Shaping a minibinder against a single-stranded DNA-binding protein

The surface covered by this binder was a stretch of beta strands and adjoining loops on the single-stranded DNA-binding protein of Tremblaya princeps, where exposed nonpolar side chains lay among several arginines. The binder, 65 residues long, met it with two helices and the loop between them. Every structure and binding outcome here was computed, and none was measured.

Target sequence: MSSSINKATIIGNLGIDPMHGTLDNGTAVANIRVATTERYRDRSTGELKEATEWHNVVLFGRLAEACRRMLRRGTCVYVEGRIRTRRWRGRDGAERYTTEIVGSVLRVLCGGRDRLGASEPHALAWVAEHGK

Starting binder: MDEKLIKAVEEFLEENGIPGLLSSDYGLFVDKDPKKTPEEKIEAAVEKFLKENGDLFLEWLKKKQ

The first round put serine in place of the binder's Leu28, arginine in place of Ile42 and phenylalanine in place of Glu52. On the target, the leucine had touched Gly21 and Val29, the isoleucine Arg91, and the glutamate Arg68. The swaps probably improved binding, by prediction, and this became the running best. Phe52, on the second helix, lay across target His20, Gly21 and Thr22, while Ser28 kept target Val29 and Arg42 sat against the like-charged target Arg91. A flat ring may suit the exposed strand around a glycine, though no swap could be credited alone.

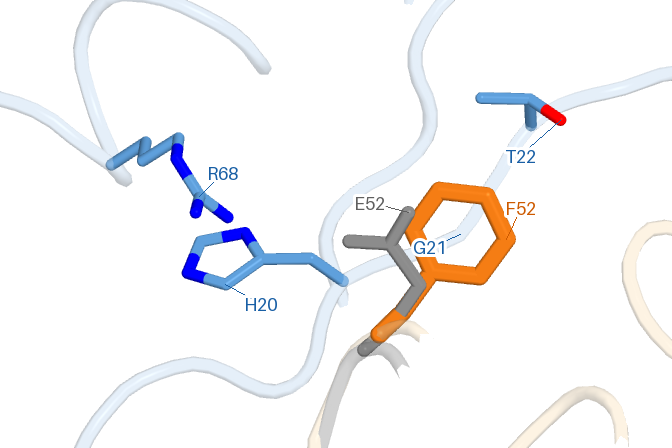
Phenylalanine (orange) in place of Glu52 (gray), with target His20, Gly21, Thr22 and Arg68 (blue). These views use one predicted model apiece and draw its polar contacts as dashes; the text counts only contacts that most of the models share.

Next came isoleucine in place of Glu10, glutamate in place of Asp25 and valine in place of Phe52, changing the salt-bridge partners of target Arg91 and Arg84 and the ring over target Gly21. With these swaps, predicted affinity fell. The binder shifted: Ile10 only grazed target Arg91, Glu25 paired with target Arg86, and Val52 met target Asp17 and Met19. The first helix lost packing against target Ile16 and Met19, a plausible cost.

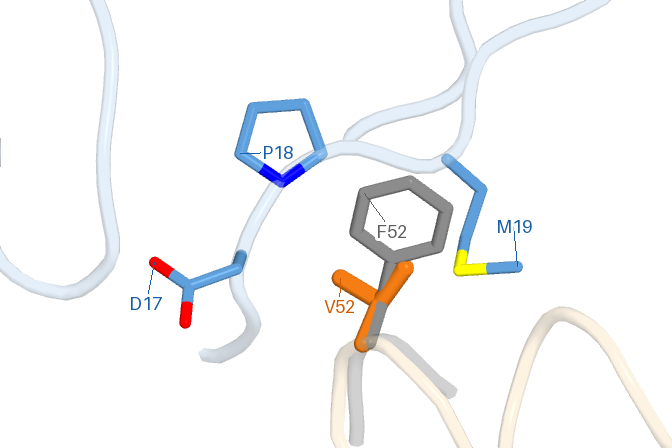
Valine in place of Phe52, with target Asp17, Pro18 and Met19.

Round three tried arginine in place of Leu21, a loop residue resting on target Met19 and Asn31. The computed verdict was strongly destabilizing for binding. The arginine hydrogen-bonded to target Asn31 and paired with target Glu100, but left the methionine and approached target Arg86. Its polar gains apparently could not repay lost nonpolar packing and a nearby positive charge.

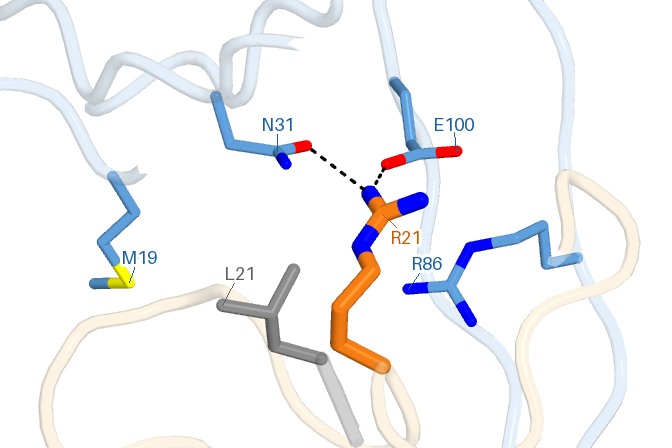
Arginine in place of Leu21, with target Met19, Asn31, Arg86 and Glu100.

Round four combined tyrosine in place of Pro19, which lay against target Trp88, with serine in place of Arg42, beside target Arg91. The pair probably impaired binding, as modelled. Tyr19 kept the tryptophan and reached target Arg96, while Ser42 all but let go of its neighbor. These contacts did not explain the loss; perhaps the loop needed proline's rigidity.

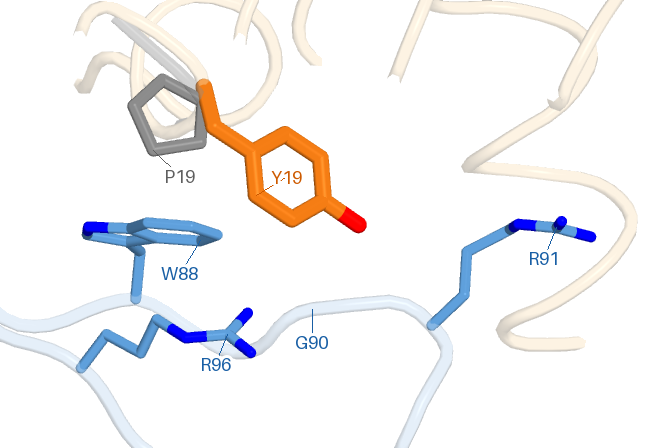
Tyrosine in place of Pro19, with target Trp88, Arg91 and Arg96.

Round five brought phenylalanine in place of Leu13, glutamine in place of Gly17 and threonine in place of Leu56. The first had touched target Met19, the second had bonded through its backbone to target Arg33, and the third had covered target Ile16, Asp17 and Met19. So modified, the binder fell sharply in predicted affinity. Phe13 and Gln17 kept their partners, but Thr56 merely brushed target Asp17, making the shorter, more polar threonine a reasonable suspect.

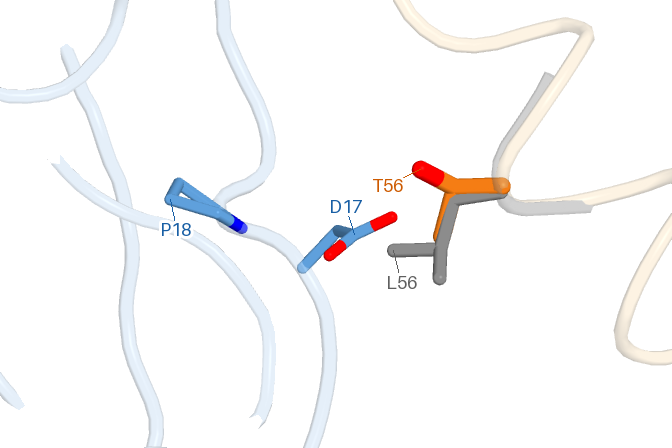
Threonine in place of Leu56, with target Asp17 and Pro18.

Round six put lysine in place of Gly20, tyrosine in place of Asp25 and asparagine in place of Phe52. Their partners on the target had been Arg86, Arg84 and the His20 to Thr22 strand, respectively. The combination was predicted to be severely destabilizing for binding. The binder could not be placed reliably, leaving no new contacts to interpret.

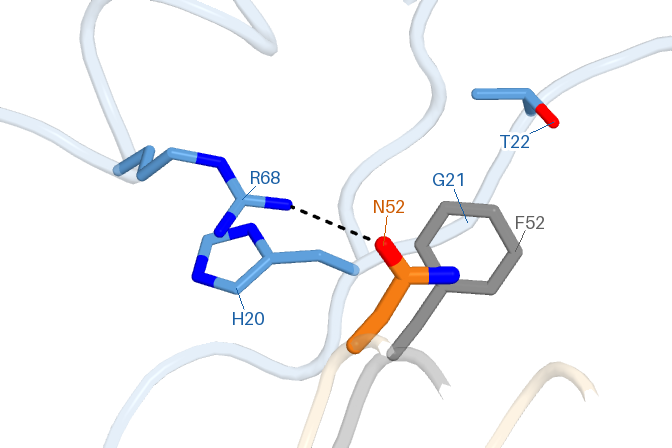
Asparagine in place of Phe52, with target His20, Gly21, Thr22 and Arg68.

Round seven tested aspartate in place of Asn16, a first-helix residue that touched target Ile16 and bonded through its backbone to target Arg33. The prediction was that this probably impaired binding greatly. Asp16 scarcely reached target Ile16, which also lost the binder's Phe12 and Leu56. Since the two side chains are nearly the same shape, a charge beside this nonpolar patch was the likely trouble.

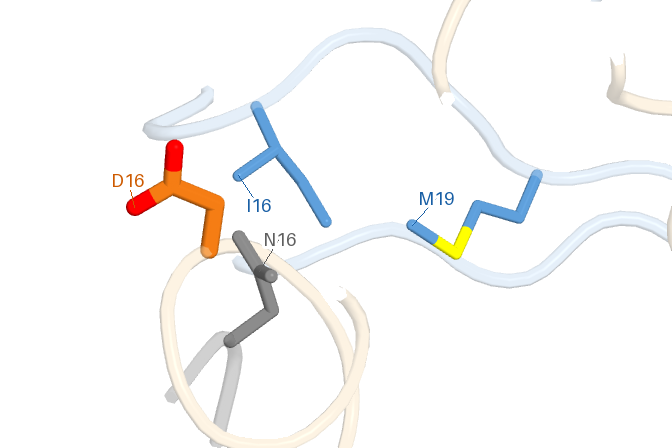
Aspartate in place of Asn16, with target Ile16 and Met19.

Round eight tried glutamate in place of Ser24, a loop residue in glancing contact with target Arg86. Through this swap predicted affinity rose, and the variant became the running best. Glu24 found no lasting partner, but neighboring Asp25 traded its salt bridge with target Arg84 for a backbone hydrogen bond to target Arg86 and contact with target Trp88. The benefit seemed indirect, perhaps a resettled loop or general attraction to a basic surface.

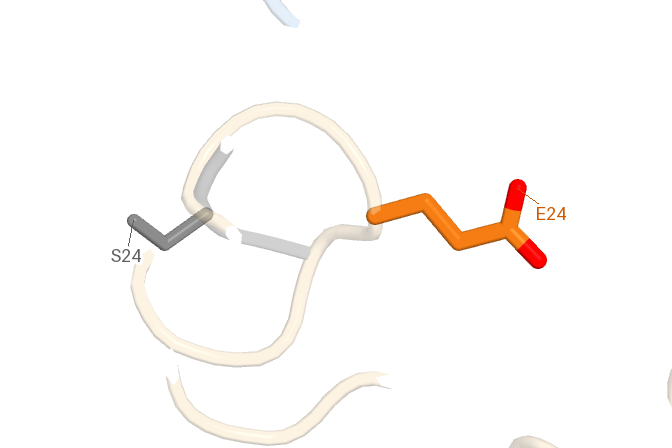
Glutamate in place of Ser24, with no target residue near enough to be drawn.

Round nine paired phenylalanine in place of Gly27, which skimmed target Thr22 and Leu23, with threonine in place of Leu56, then against target Ile16 and Asp17. Binding was probably much impaired, according to the prediction. Phe27 reached target Val29 and Thr56 kept both partners, but the binder moved and lost backbone hydrogen bonds to target Arg33 and Arg86. A distorted loop or thinner packing from threonine could have been responsible.

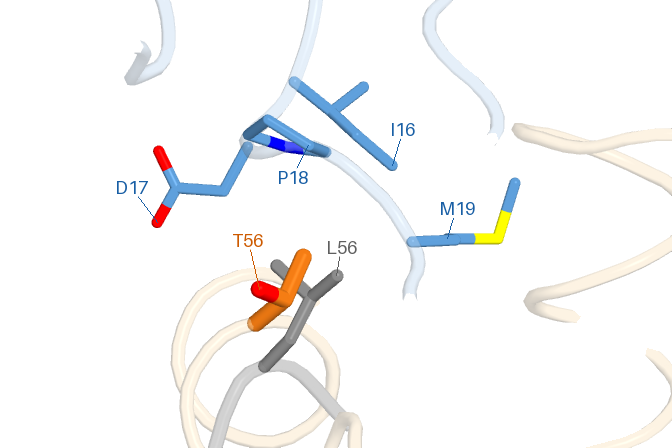
Threonine in place of Leu56, with target Ile16, Asp17, Pro18 and Met19.

Round ten put aspartate in place of Glu14, which had no consistent partner, and serine in place of Asn53, which touched target Met19 and His20 and hydrogen-bonded to the histidine's backbone. The computed verdict was heavily destabilizing for binding. No dependable arrangement of the complex emerged. Serine may have been too short to make that bond, although aspartate could also have weakened the first helix.

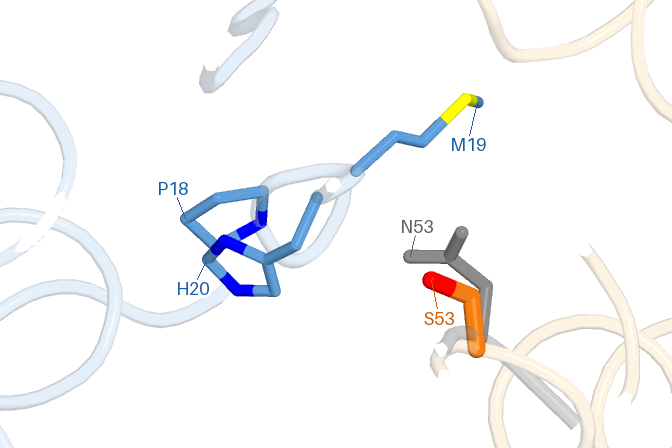
Serine in place of Asn53, with target Pro18, Met19 and His20.

Round eleven introduced tyrosine in place of Asn16, glutamine in place of Tyr26 and asparagine in place of Phe29. On the target, the first had engaged Ile16 and Arg33, the second Arg86, Trp88 and Thr98, and the third Gly21. With these changes, expected affinity dropped steeply. The binder's position became uncertain, so the loss of two aromatic rings from the loop was only one possible cause.

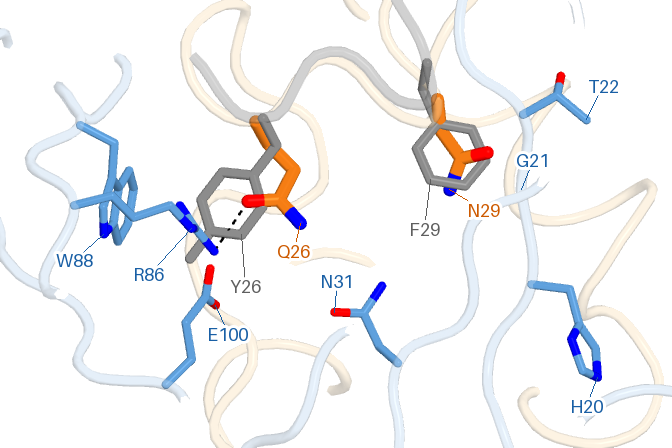
Glutamine in place of Tyr26 and asparagine in place of Phe29, with target residues including Gly21, Arg86 and Trp88.

Round twelve set leucine in place of Phe12, which touched target Ile16 and Met19, and leucine back in place of Ser28, which only skirted target Thr22, Leu23 and Val29. Together they probably improved binding, as modelled, and both entered the running best. Leu12 kept target Met19, Leu28 settled against target Leu23 and Val29, and the binder's Asn16 and Leu56 also closed onto the methionine. Snugger nonpolar packing seemingly outweighed the salt bridges lost at target Arg91, though the two swaps' shares were unknown.

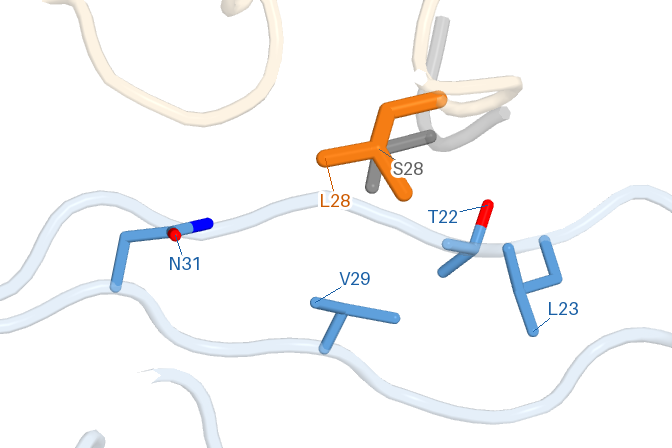
Leucine in place of Ser28, with target Thr22, Leu23, Val29 and Asn31.

Round thirteen used phenylalanine in place of both Leu12 and Leu21, each touching target Met19, and lysine in place of Glu14, which grazed target Arg96. The set was predicted to be strongly destabilizing for binding. Phe12 regained target Ile16, Lys14 held no partner, and Phe21 left the methionine for target Asn31. That departure echoed the earlier arginine, suggesting that leucine fitted position 21 particularly well.

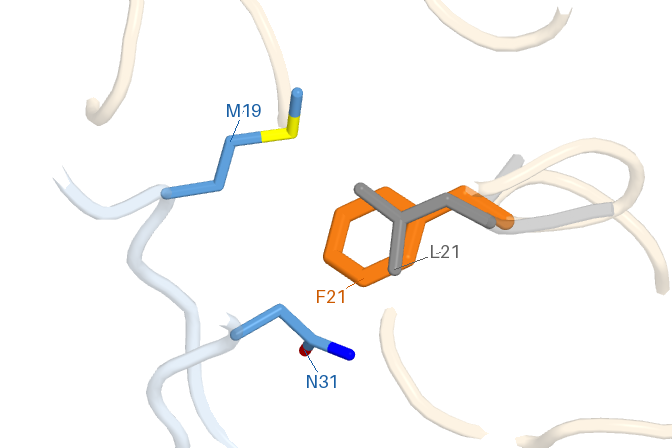
Phenylalanine in place of Leu21, with target Met19 and Asn31.

Round fourteen put glutamate in place of Tyr26, which lay on target Arg86 and Trp88, and threonine in place of Phe52, over target His20 to Thr22. Thus altered, the binder lost a great deal of predicted affinity. Glu26 formed a salt bridge with the arginine and still touched the tryptophan, while Thr52 bonded to the histidine's backbone. Such polar links appeared to be poor substitutes for broad aromatic contact.

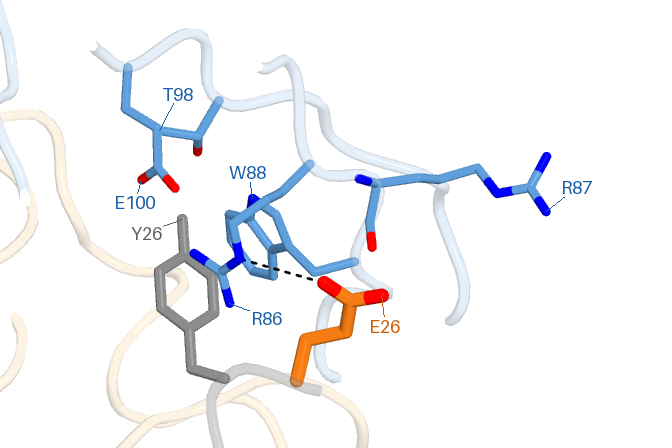
Glutamate in place of Tyr26, with target Arg86, Trp88, Thr98 and Glu100.

Round fifteen tried asparagine in place of Asp25, which engaged target Arg86, Trp88 and Arg89, and serine in place of Phe52, the ring over target Gly21. By prediction, these probably impaired binding severely. Asn25 kept the latter two partners but lost the backbone bond to target Arg86, and Ser52 hardly reached target His20 and Arg68. Removing the ring was again a likely contributor, possibly along with the lost negative charge.

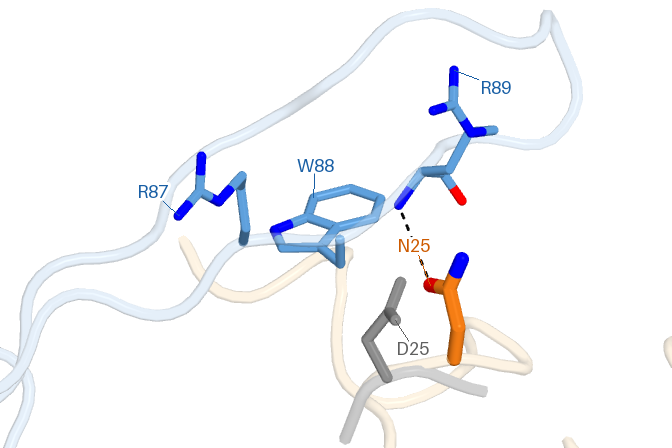
Asparagine in place of Asp25, with target Arg87, Trp88 and Arg89.

Round sixteen brought phenylalanine in place of Ser23, asparagine in place of Phe52 and aspartate in place of Leu56. On the target, the first had touched Trp88, the second His20 to Thr22, and the third Ile16, Asp17 and Met19. With these swaps, computed affinity plunged. No trustworthy placement was found, perhaps because two nonpolar anchors on the second helix had turned polar at once.

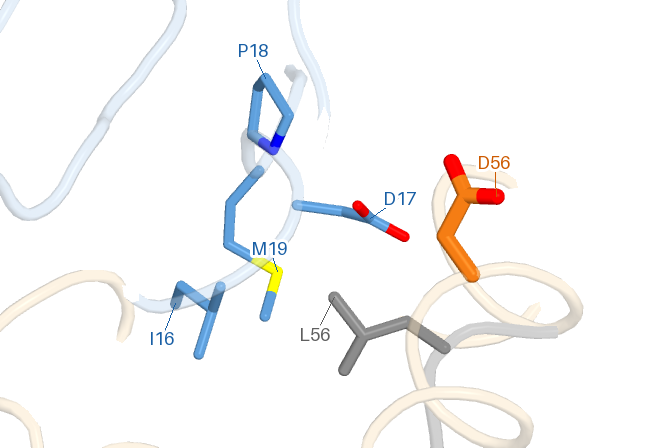
Aspartate in place of Leu56, with target Ile16, Asp17, Pro18 and Met19.

The overall best came from round twelve and was predicted to bind far better than the start, with a confidently modelled interface. It carried Leu12, Glu24, Arg42 and Phe52, with position 28 back to its original leucine.

Final binder: MDEKLIKAVEELLEENGIPGLLSEDYGLFVDKDPKKTPEEKREAAVEKFLKFNGDLFLEWLKKKQ

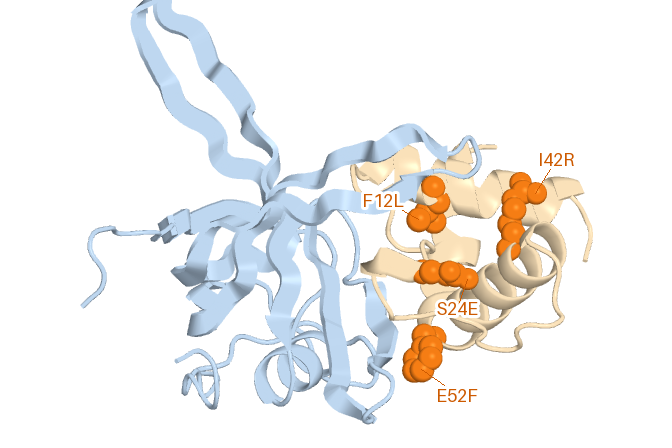
The whole final complex, with the target pale blue, the binder pale orange and side chains differing from the start as orange spheres.

The predictions favored a binder that surrounded target Met19 and its neighbors with well-fitted nonpolar side chains, including leucines at binder positions 12, 13, 21 and 56, alongside neutral, hydrogen-bonding asparagines at 16 and 53. They favored an aromatic ring at binder position 52 over target His20 to Thr22, and a loop presenting Pro19, Asp25 and Tyr26 to the region of target Arg86 and Trp88, with glutamate at position 24. Single swaps supported that glutamate and warned against arginine at 21 and aspartate at 16; the rest was inferred from contacts and combined swaps. The main things to avoid were new charges beside the methionine patch and small or polar side chains at binder positions 52 and 56, even when they offered a new hydrogen bond.